Student: The target is the head-tail adaptor from Roseicyclus: MSAPEMNRRLALEAPERAADGAGGFSEIWVTRGHVWAAVETRGAGREVDQAARVQLKIMMRAVPQGAGARPDASMRFRDGARVYRIEAVHEGDPLGRTLLCFALEEVGR

The starting minibinder is: GPMTEEELMSRISSLGLRAAREEEGAEEELMEVLREVDDEDELEDIMSFTLAYILFFVDDEEEGREKGEEVQELFEEALEELRQ

The predicted pose of the binder on its target:
Amino acid sequence: MSAPEMNRRLALEAPERAADGAGGFSEIWVTRGHVWAAVETRGAGREVDQAARVQLKIMMRAVPQGAGARPDASMRFRDGARVYRIEAVHEGDPLGRTLLCFALEEVGR
Amino acid sequence: GPMTEEELMSRISSLGLRAAREEEGAEEELMEVLREVDDEDELEDIMSFTLAYILFFVDDEEEGREKGEEVQELFEEALEELRQ
């Protein structure tokens, strides 16, 4: 059983609203930047229910407040075809060099 | 050749978590790599990162703290050797 390494390049996406041409709007996801992260899946045994989602723990290097690539709970990570909706972001160490993200893998999109 | 600081950080944090998860040989390999670090400030920085790594990826909070303390002792041994 191996430990994750800081070798996953994730796109950080934020939601924006875009006019749909019919008087309404739709949600689109816009790339804010990329991060290198350690990613480990949790709860993989909860795929019995189609609504069940895989939980993930994601650790990455800290990004300054206000920077375009700083994750928050309104955003998601993209890893190729996989999408991880961010649930929470915490500072990970006393020296302030890491961010800890709890995320859920979304089905489809 | 010597590893960069970033390579050391990544390798040591991964080894620290493997040692915390009691993988065979991980503790020995961790000590081997720790002894290659020749800067006290760098070793302390890596220790802080590795302890955060263990606490985050070990699900049970009590187990994570307990295993983190065990790995910290290995770092402190390496720091003591460096300080002579």
């Amino acid at each position: 059983m191996s430990a994750p390494e800081m070798n996953r390049r994730l796109a950080l996406e934020a939601p924006e609203r875009a006019a749909d041409g019919a008087g309404g709007f739709s949600e689109i996801w816009v790339t804010r930047g990329h991060v290198w992260a350690a990613v480990e899946t949790r709860g993989a045994g909860r795929e019995v229910d189609q609504a069940a989602r895989v939980q993930l723990k994601i650790m990455m290097r800290a990004v300054p407040q206000g920077a375009g690539a700083r994750p928050d709970a309104s955003m998601r990570f993209r890893d190729g075809a996989r999408v991880y909706r961010i649930e929470a972001v915490h500072e990970g160490d006393p020296l302030g060099r890491t961010l800890l993200c709890f995320a859920l893998e979304e089905v489809g999109r | 050749g010597p590893m960069t600081e970033e390579e050391l950080m990544s390798r040591i944090s991964s080894l620290g978590l493997r040692a915390a998860r009691e993988e065979e040989g991980a503790e020995e390999e961790l000590m081997e790599v720790l002894r290659e670090v020749d800067d006290e400030d760098e070793l302390e920085d890596i220790m802080s990162f590795t302890l955060a790594y263990i606490l985050f990826f070990v699900d049970d909070e009590e187990e994570g703290r307990e295993k983190g303390e065990e790995v910290q002792e290995l770092f402190e041994e390496a720091l003591e050797e460096l300080r002579q």

Tutor: Every structure and outcome here is a computer prediction, and none has been confirmed by experiment.

Student: F56E with D59S: good idea or bad idea for binding? What do the old residues touch?

Tutor: Phe56 is in the binder's third helix and Asp59 in a loop, but the starting design, our reference, has no reliable placement on the target, so their partners are unknown. Bad idea; predicted binding drops. The variant is no easier to place. Losing an aromatic ring may matter, but the substitutions cannot be judged separately.

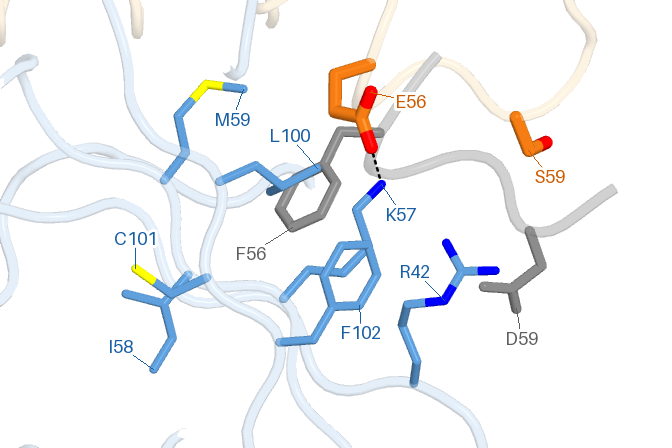
F56E and D59S near target Arg42, Lys57, Met59 and Phe102, with old side chains gray, new ones orange and target residues blue. The close-ups each come from a single predicted structure, whose polar contacts are dashed; the description keeps to bonds found in a majority of the models.

Student: Any binding penalty from E6D?

Tutor: Glu6, in the binder's first helix, has no established partner. No penalty is predicted, and no bonus either. The shorter Asp6 forms a salt bridge with target Arg61, but without an overall gain the reference stays.

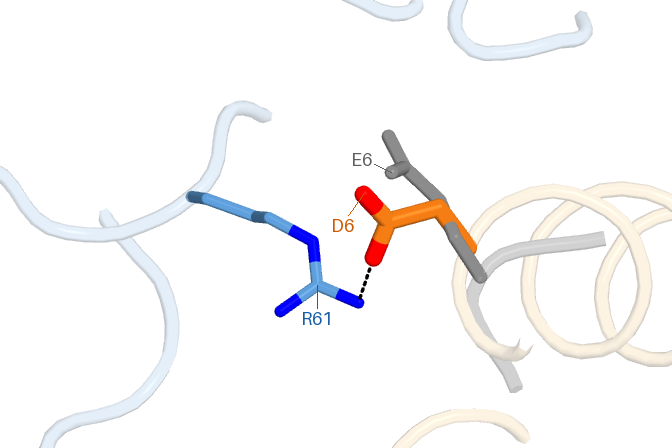
E6D with target Arg61.

Student: Rank S14D with F56A against the reference: which binds more strongly?

Tutor: Ser14 is in the first helix and, like Phe56, has no contacts we can trust. The reference is predicted to bind more strongly. The variant's position remains uncertain, so either the added charge or the missing ring could be responsible.

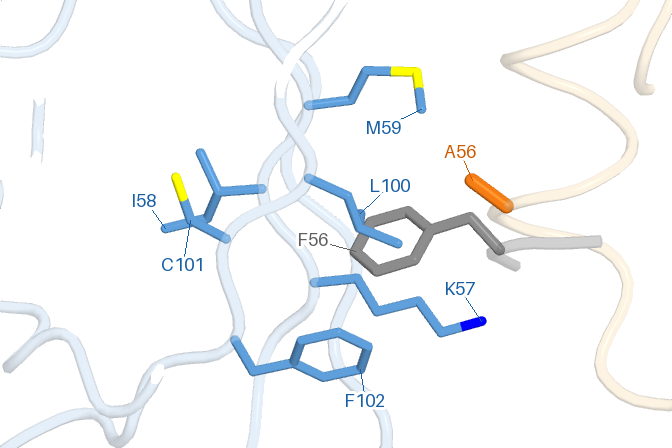
F56A near target Lys57, Ile58, Met59 and Leu100.

Student: Is I46A a good idea?

Tutor: Ile46 belongs to the binder's third helix, with no known target contact. Neither good nor bad, really; computed binding holds steady. Alanine removes hydrophobic bulk, but with the docking still unresolved, that says little about this position. We keep the reference.

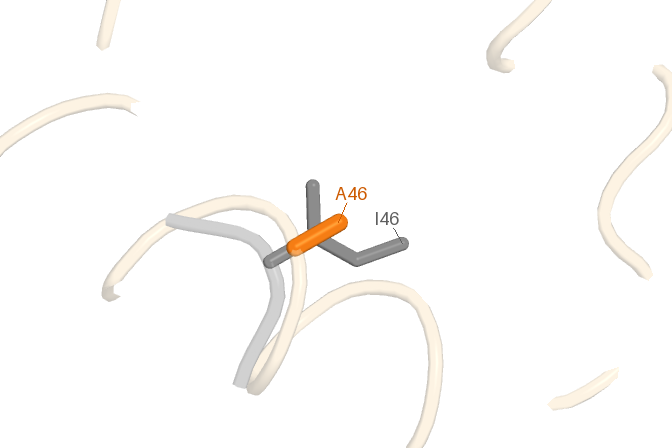
I46A, with no target residue close enough to be drawn.

Student: Is there a penalty for S14K with F56I?

Tutor: These replace the same serine and phenylalanine, whose partners remain unknown. Yes, a predicted penalty, and again no dependable complex. Isoleucine keeps position 56 hydrophobic, so perhaps ring shape matters, although Lys14 could equally be the cause.

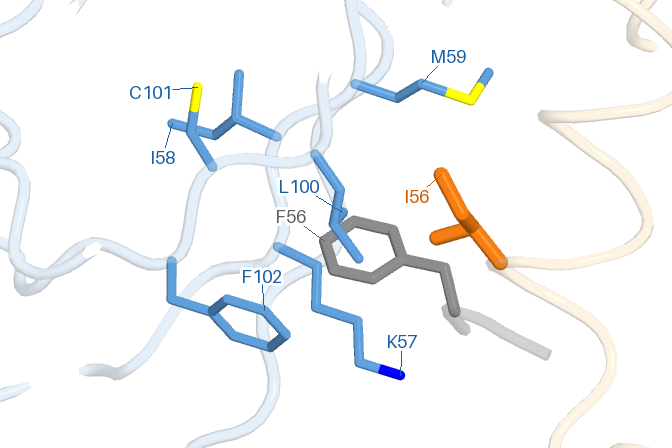
F56I near target Lys57, Ile58, Met59 and Leu100.

Student: How does Y53I rank against the reference?

Tutor: Tyr53 is another third-helix aromatic whose contacts cannot yet be assigned. The reference is expected to bind more strongly. Ile53 has no clear partners either. This substitution comes alone, so I infer that tyrosine's ring or hydroxyl offers something isoleucine lacks.

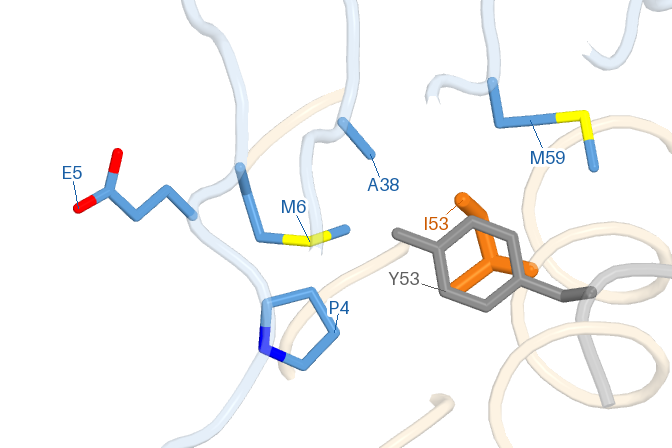
Y53I near target Pro4, Met6, Ala38 and Met59.

Student: What about A52R, good or bad?

Tutor: Ala52 sits beside the binder's Tyr53, also without defined contacts. Bad; modelled binding falls. A long, charged arginine may be hard to fit where a methyl group was, but there is no trustworthy arrangement to confirm that.

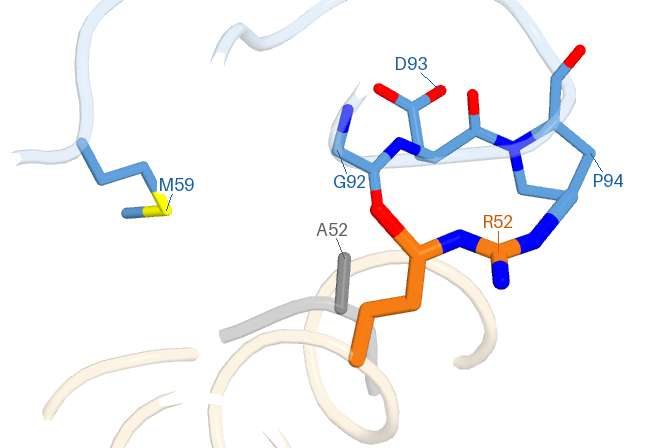
A52R near target Met59, Gly92, Asp93 and Pro94.

Student: Does M9E with E44K cost any binding?

Tutor: Met9 is in the binder's first helix and Glu44 in its third, both without settled partners. No cost; the predicted bonus is large, and this design becomes the reference. It now docks convincingly, with Glu9 forming a salt bridge to target Arg61 and Lys44 resting against target Leu95. Charge pairing may help, as may lysine's long hydrocarbon stem lying on leucine, but neither substitution can take the credit alone.

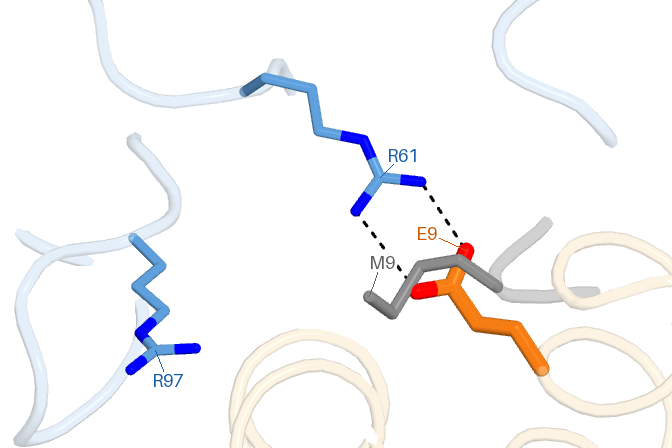
M9E with target Arg61 and Arg97.

Student: Rank F56K against this new reference.

Tutor: Phe56 now lies across the target's strands, touching Ala38, Val39, Glu40, Lys57, Ile58 and Met59, and hydrogen bonds with Lys57 through the backbone. The reference is far stronger in the prediction. With lysine, the docking becomes unreliable. A broad, nonpolar ring probably covers this patch in a way a flexible, charged chain cannot. That also fits the earlier losses with glutamate, alanine and isoleucine, though each came with another substitution.

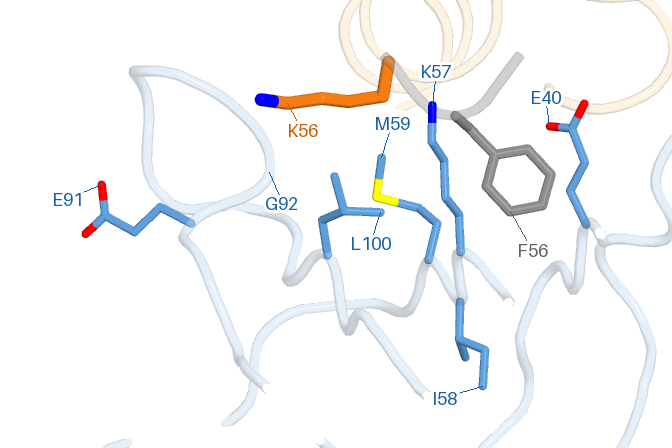
F56K near target Glu40, Lys57, Ile58, Met59 and Leu100.

Student: D41W: good idea or bad idea?

Tutor: Asp41, in the binder's third helix, makes a salt bridge with target Arg97. Bad idea; predicted affinity falls sharply, and the binder loses its defined position. Tryptophan can stack against arginine, but here its bulk seems a poor substitute for a negative charge.

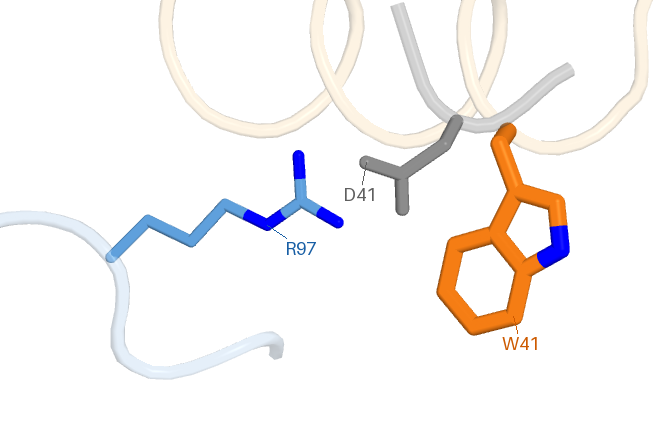
D41W with target Arg97.

Student: Any penalty from E9R?

Tutor: The binder's Glu9 pairs with target Arg61. None is predicted, and no bonus, so Glu9 stays. Arg9 puts a positive charge close to Arg61, which should be unfavorable. Meanwhile, binder Arg21, Phe49 and Phe56 gain contacts with target Met1, Thr98 and Pro4, respectively. Those may compensate, or the salt bridge may simply contribute little.

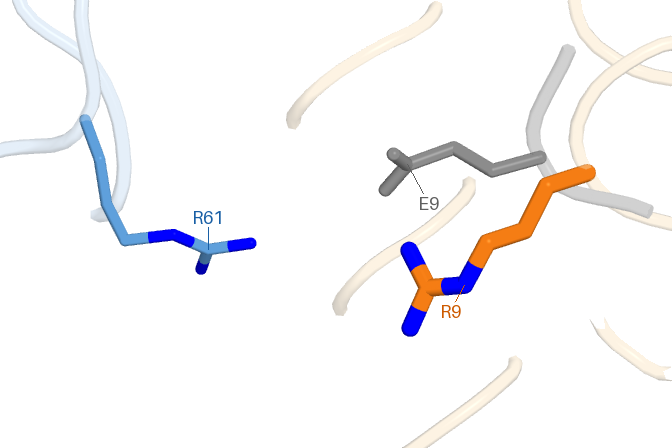
E9R with target Arg61.

Student: Which binds more strongly, S13L or the reference?

Tutor: Ser13, in the binder's first helix, only grazes target Ala3. The reference is predicted to bind more strongly. Leu13 makes no more of Ala3, and the binder shifts. Its Ser48, Phe49 and Phe56 gain contacts with target Leu95, Thr98 and Leu100, respectively. However, its Asp41 loses the bridge to target Arg97, and its Lys44 and Met47 leave Leu95. Those losses apparently outweigh the gains.

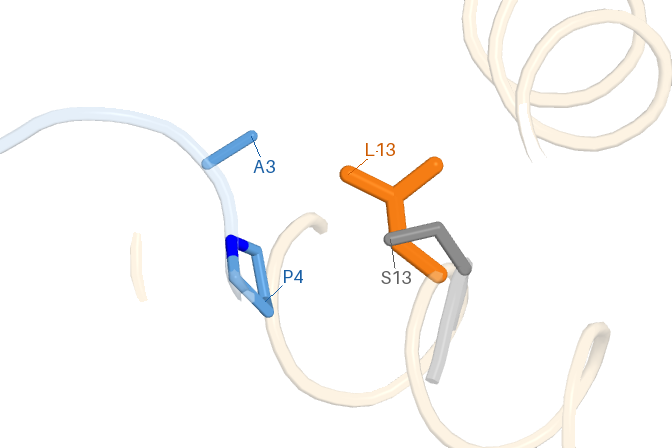
S13L near target Ala3 and Pro4, with the old binder laid onto the new pose.

Student: And D41E, good or bad for binding?

Tutor: This replaces the binder aspartate that pairs with target Arg97. Good; predicted affinity rises, and this becomes the reference. Glu41 keeps the salt bridge. Elsewhere, binder Leu55 gains contact with target Gly92, while binder Asp45 stops packing against Arg97. The extra methylene may preserve the charge pair while letting the helix sit more comfortably. Together with the tryptophan result, this suggests that position 41 needs an acid.

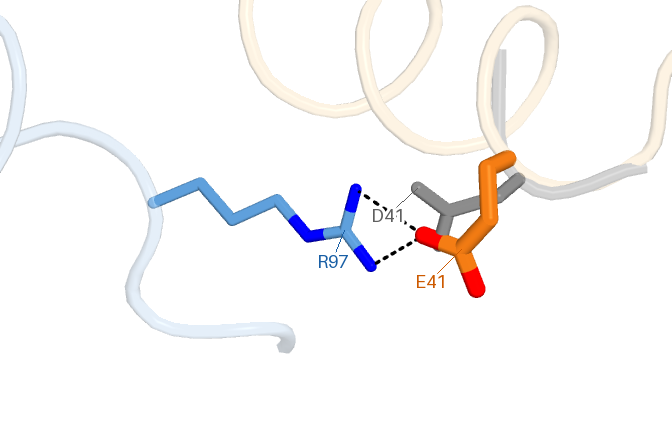
D41E with target Arg97.

Student: Is there a binding penalty from L55D with F56Y?

Tutor: The binder's Leu55 touches target Gly92 and has a backbone hydrogen bond with target Lys57, while Phe56 covers the strand patch around Ile58 and Met59. Yes, a large predicted penalty, and the complex becomes uncertain. Both substitutions add polar groups where nonpolar side chains were packed, and burying those may be costly. Since they come together, we cannot say whether tyrosine alone would be tolerated.

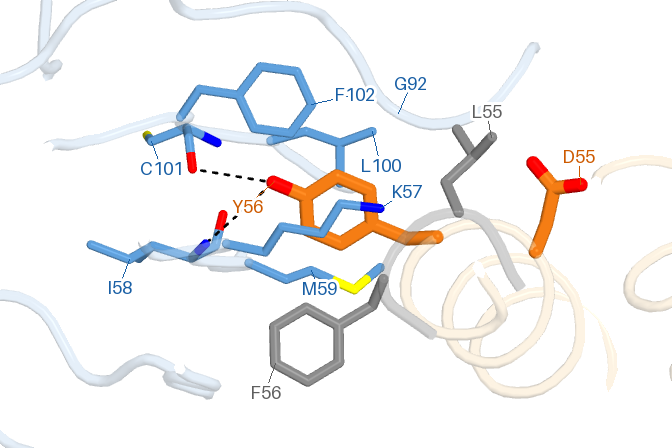
L55D and F56Y near target Lys57, Ile58, Met59, Gly92 and Leu100.

Student: Rank F57K against the reference.

Tutor: Phe57, at the end of the binder's third helix, touches target Pro4 and Glu40. The variant appears stronger in the prediction and becomes the reference. The binder's new Lys57 gives up Pro4 but still lies against Glu40 and adds a salt bridge with it. An acidic neighbor probably suits lysine better than phenylalanine. Notice that the same substitution fares very differently at position 56, where the ring covers a broader, more nonpolar surface.

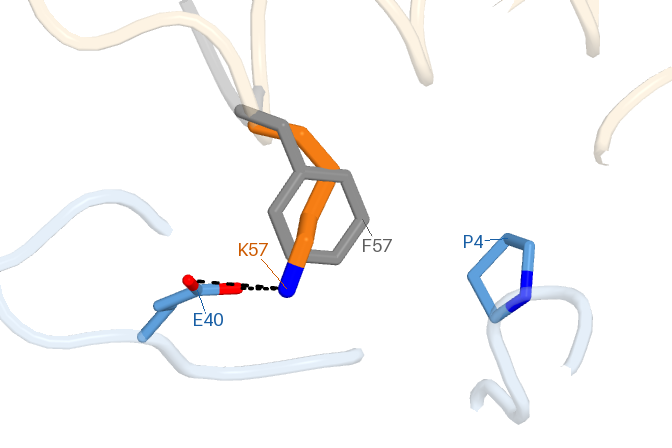
F57K with target Pro4 and Glu40.

Student: S48A: good idea or bad idea?

Tutor: Ser48, midway along the binder's third helix, hydrogen bonds to target Asp93 and packs against Asp93 and Arg97. Neither, really; predicted binding holds steady, so serine stays. Ala48 loses the hydrogen bond but keeps both packing contacts. The bond may offer little beyond what water would supply, leaving a small side chain's fit as the main contribution.

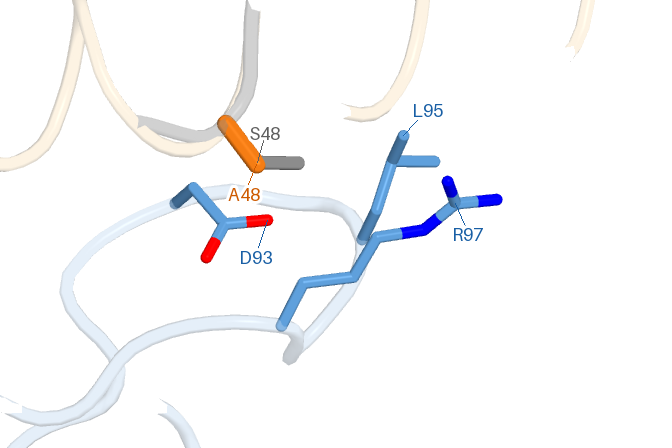
S48A near target Asp93, Leu95 and Arg97.

Student: Which design is best overall?

Tutor: The one carrying M9E, E44K, D41E and F57K, which has a confidently modelled interface and is predicted to bind far better than the start: GPMTEEELESRISSLGLRAAREEEGAEEELMEVLREVDDEEELKDIMSFTLAYILFKVDDEEEGREKGEEVQELFEEALEELRQ

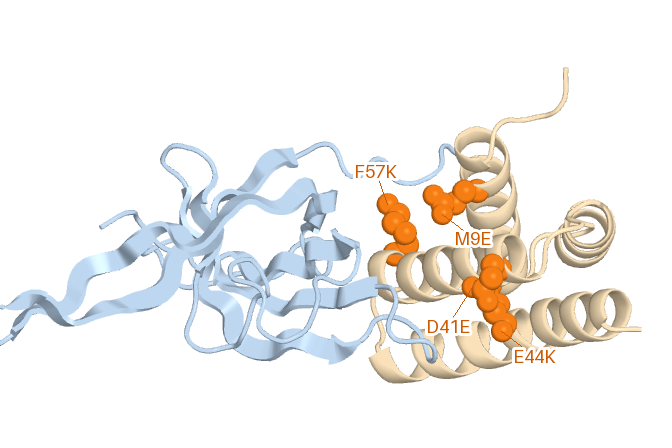
The whole final complex, with the target pale blue, the binder pale orange and side chains that differ from the start as orange spheres.

Student: So what does this target want from a binder?

Tutor: The predictions favor a third helix with a nonpolar center and matching charges at its ends. Phe56 suits the target's strand patch around Ala38, Ile58, Met59 and Leu100. Small Ala52 fits against target Met59, Gly92 and Thr98, and aromatic Tyr53 meets target Ala3, Pro4 and Met59, which may explain why replacing either does poorly. Binder Phe49, Met47, Leu51 and Leu55 extend the packing, though none is varied alone.

Around that center, they favor glutamate at binder position 41 for target Arg97 and lysine at binder position 57 for target Glu40. Lys44 against target Leu95 and Glu9 by target Arg61 are supported as a pair, although position 9 also accepts arginine. Position 48 takes serine or alanine.

The predictions argue against replacing Phe56 with a charged side chain, making positions 55 and 56 more polar together, trading Tyr53 for isoleucine, or putting bulky residues at binder positions 13, 41 and 52.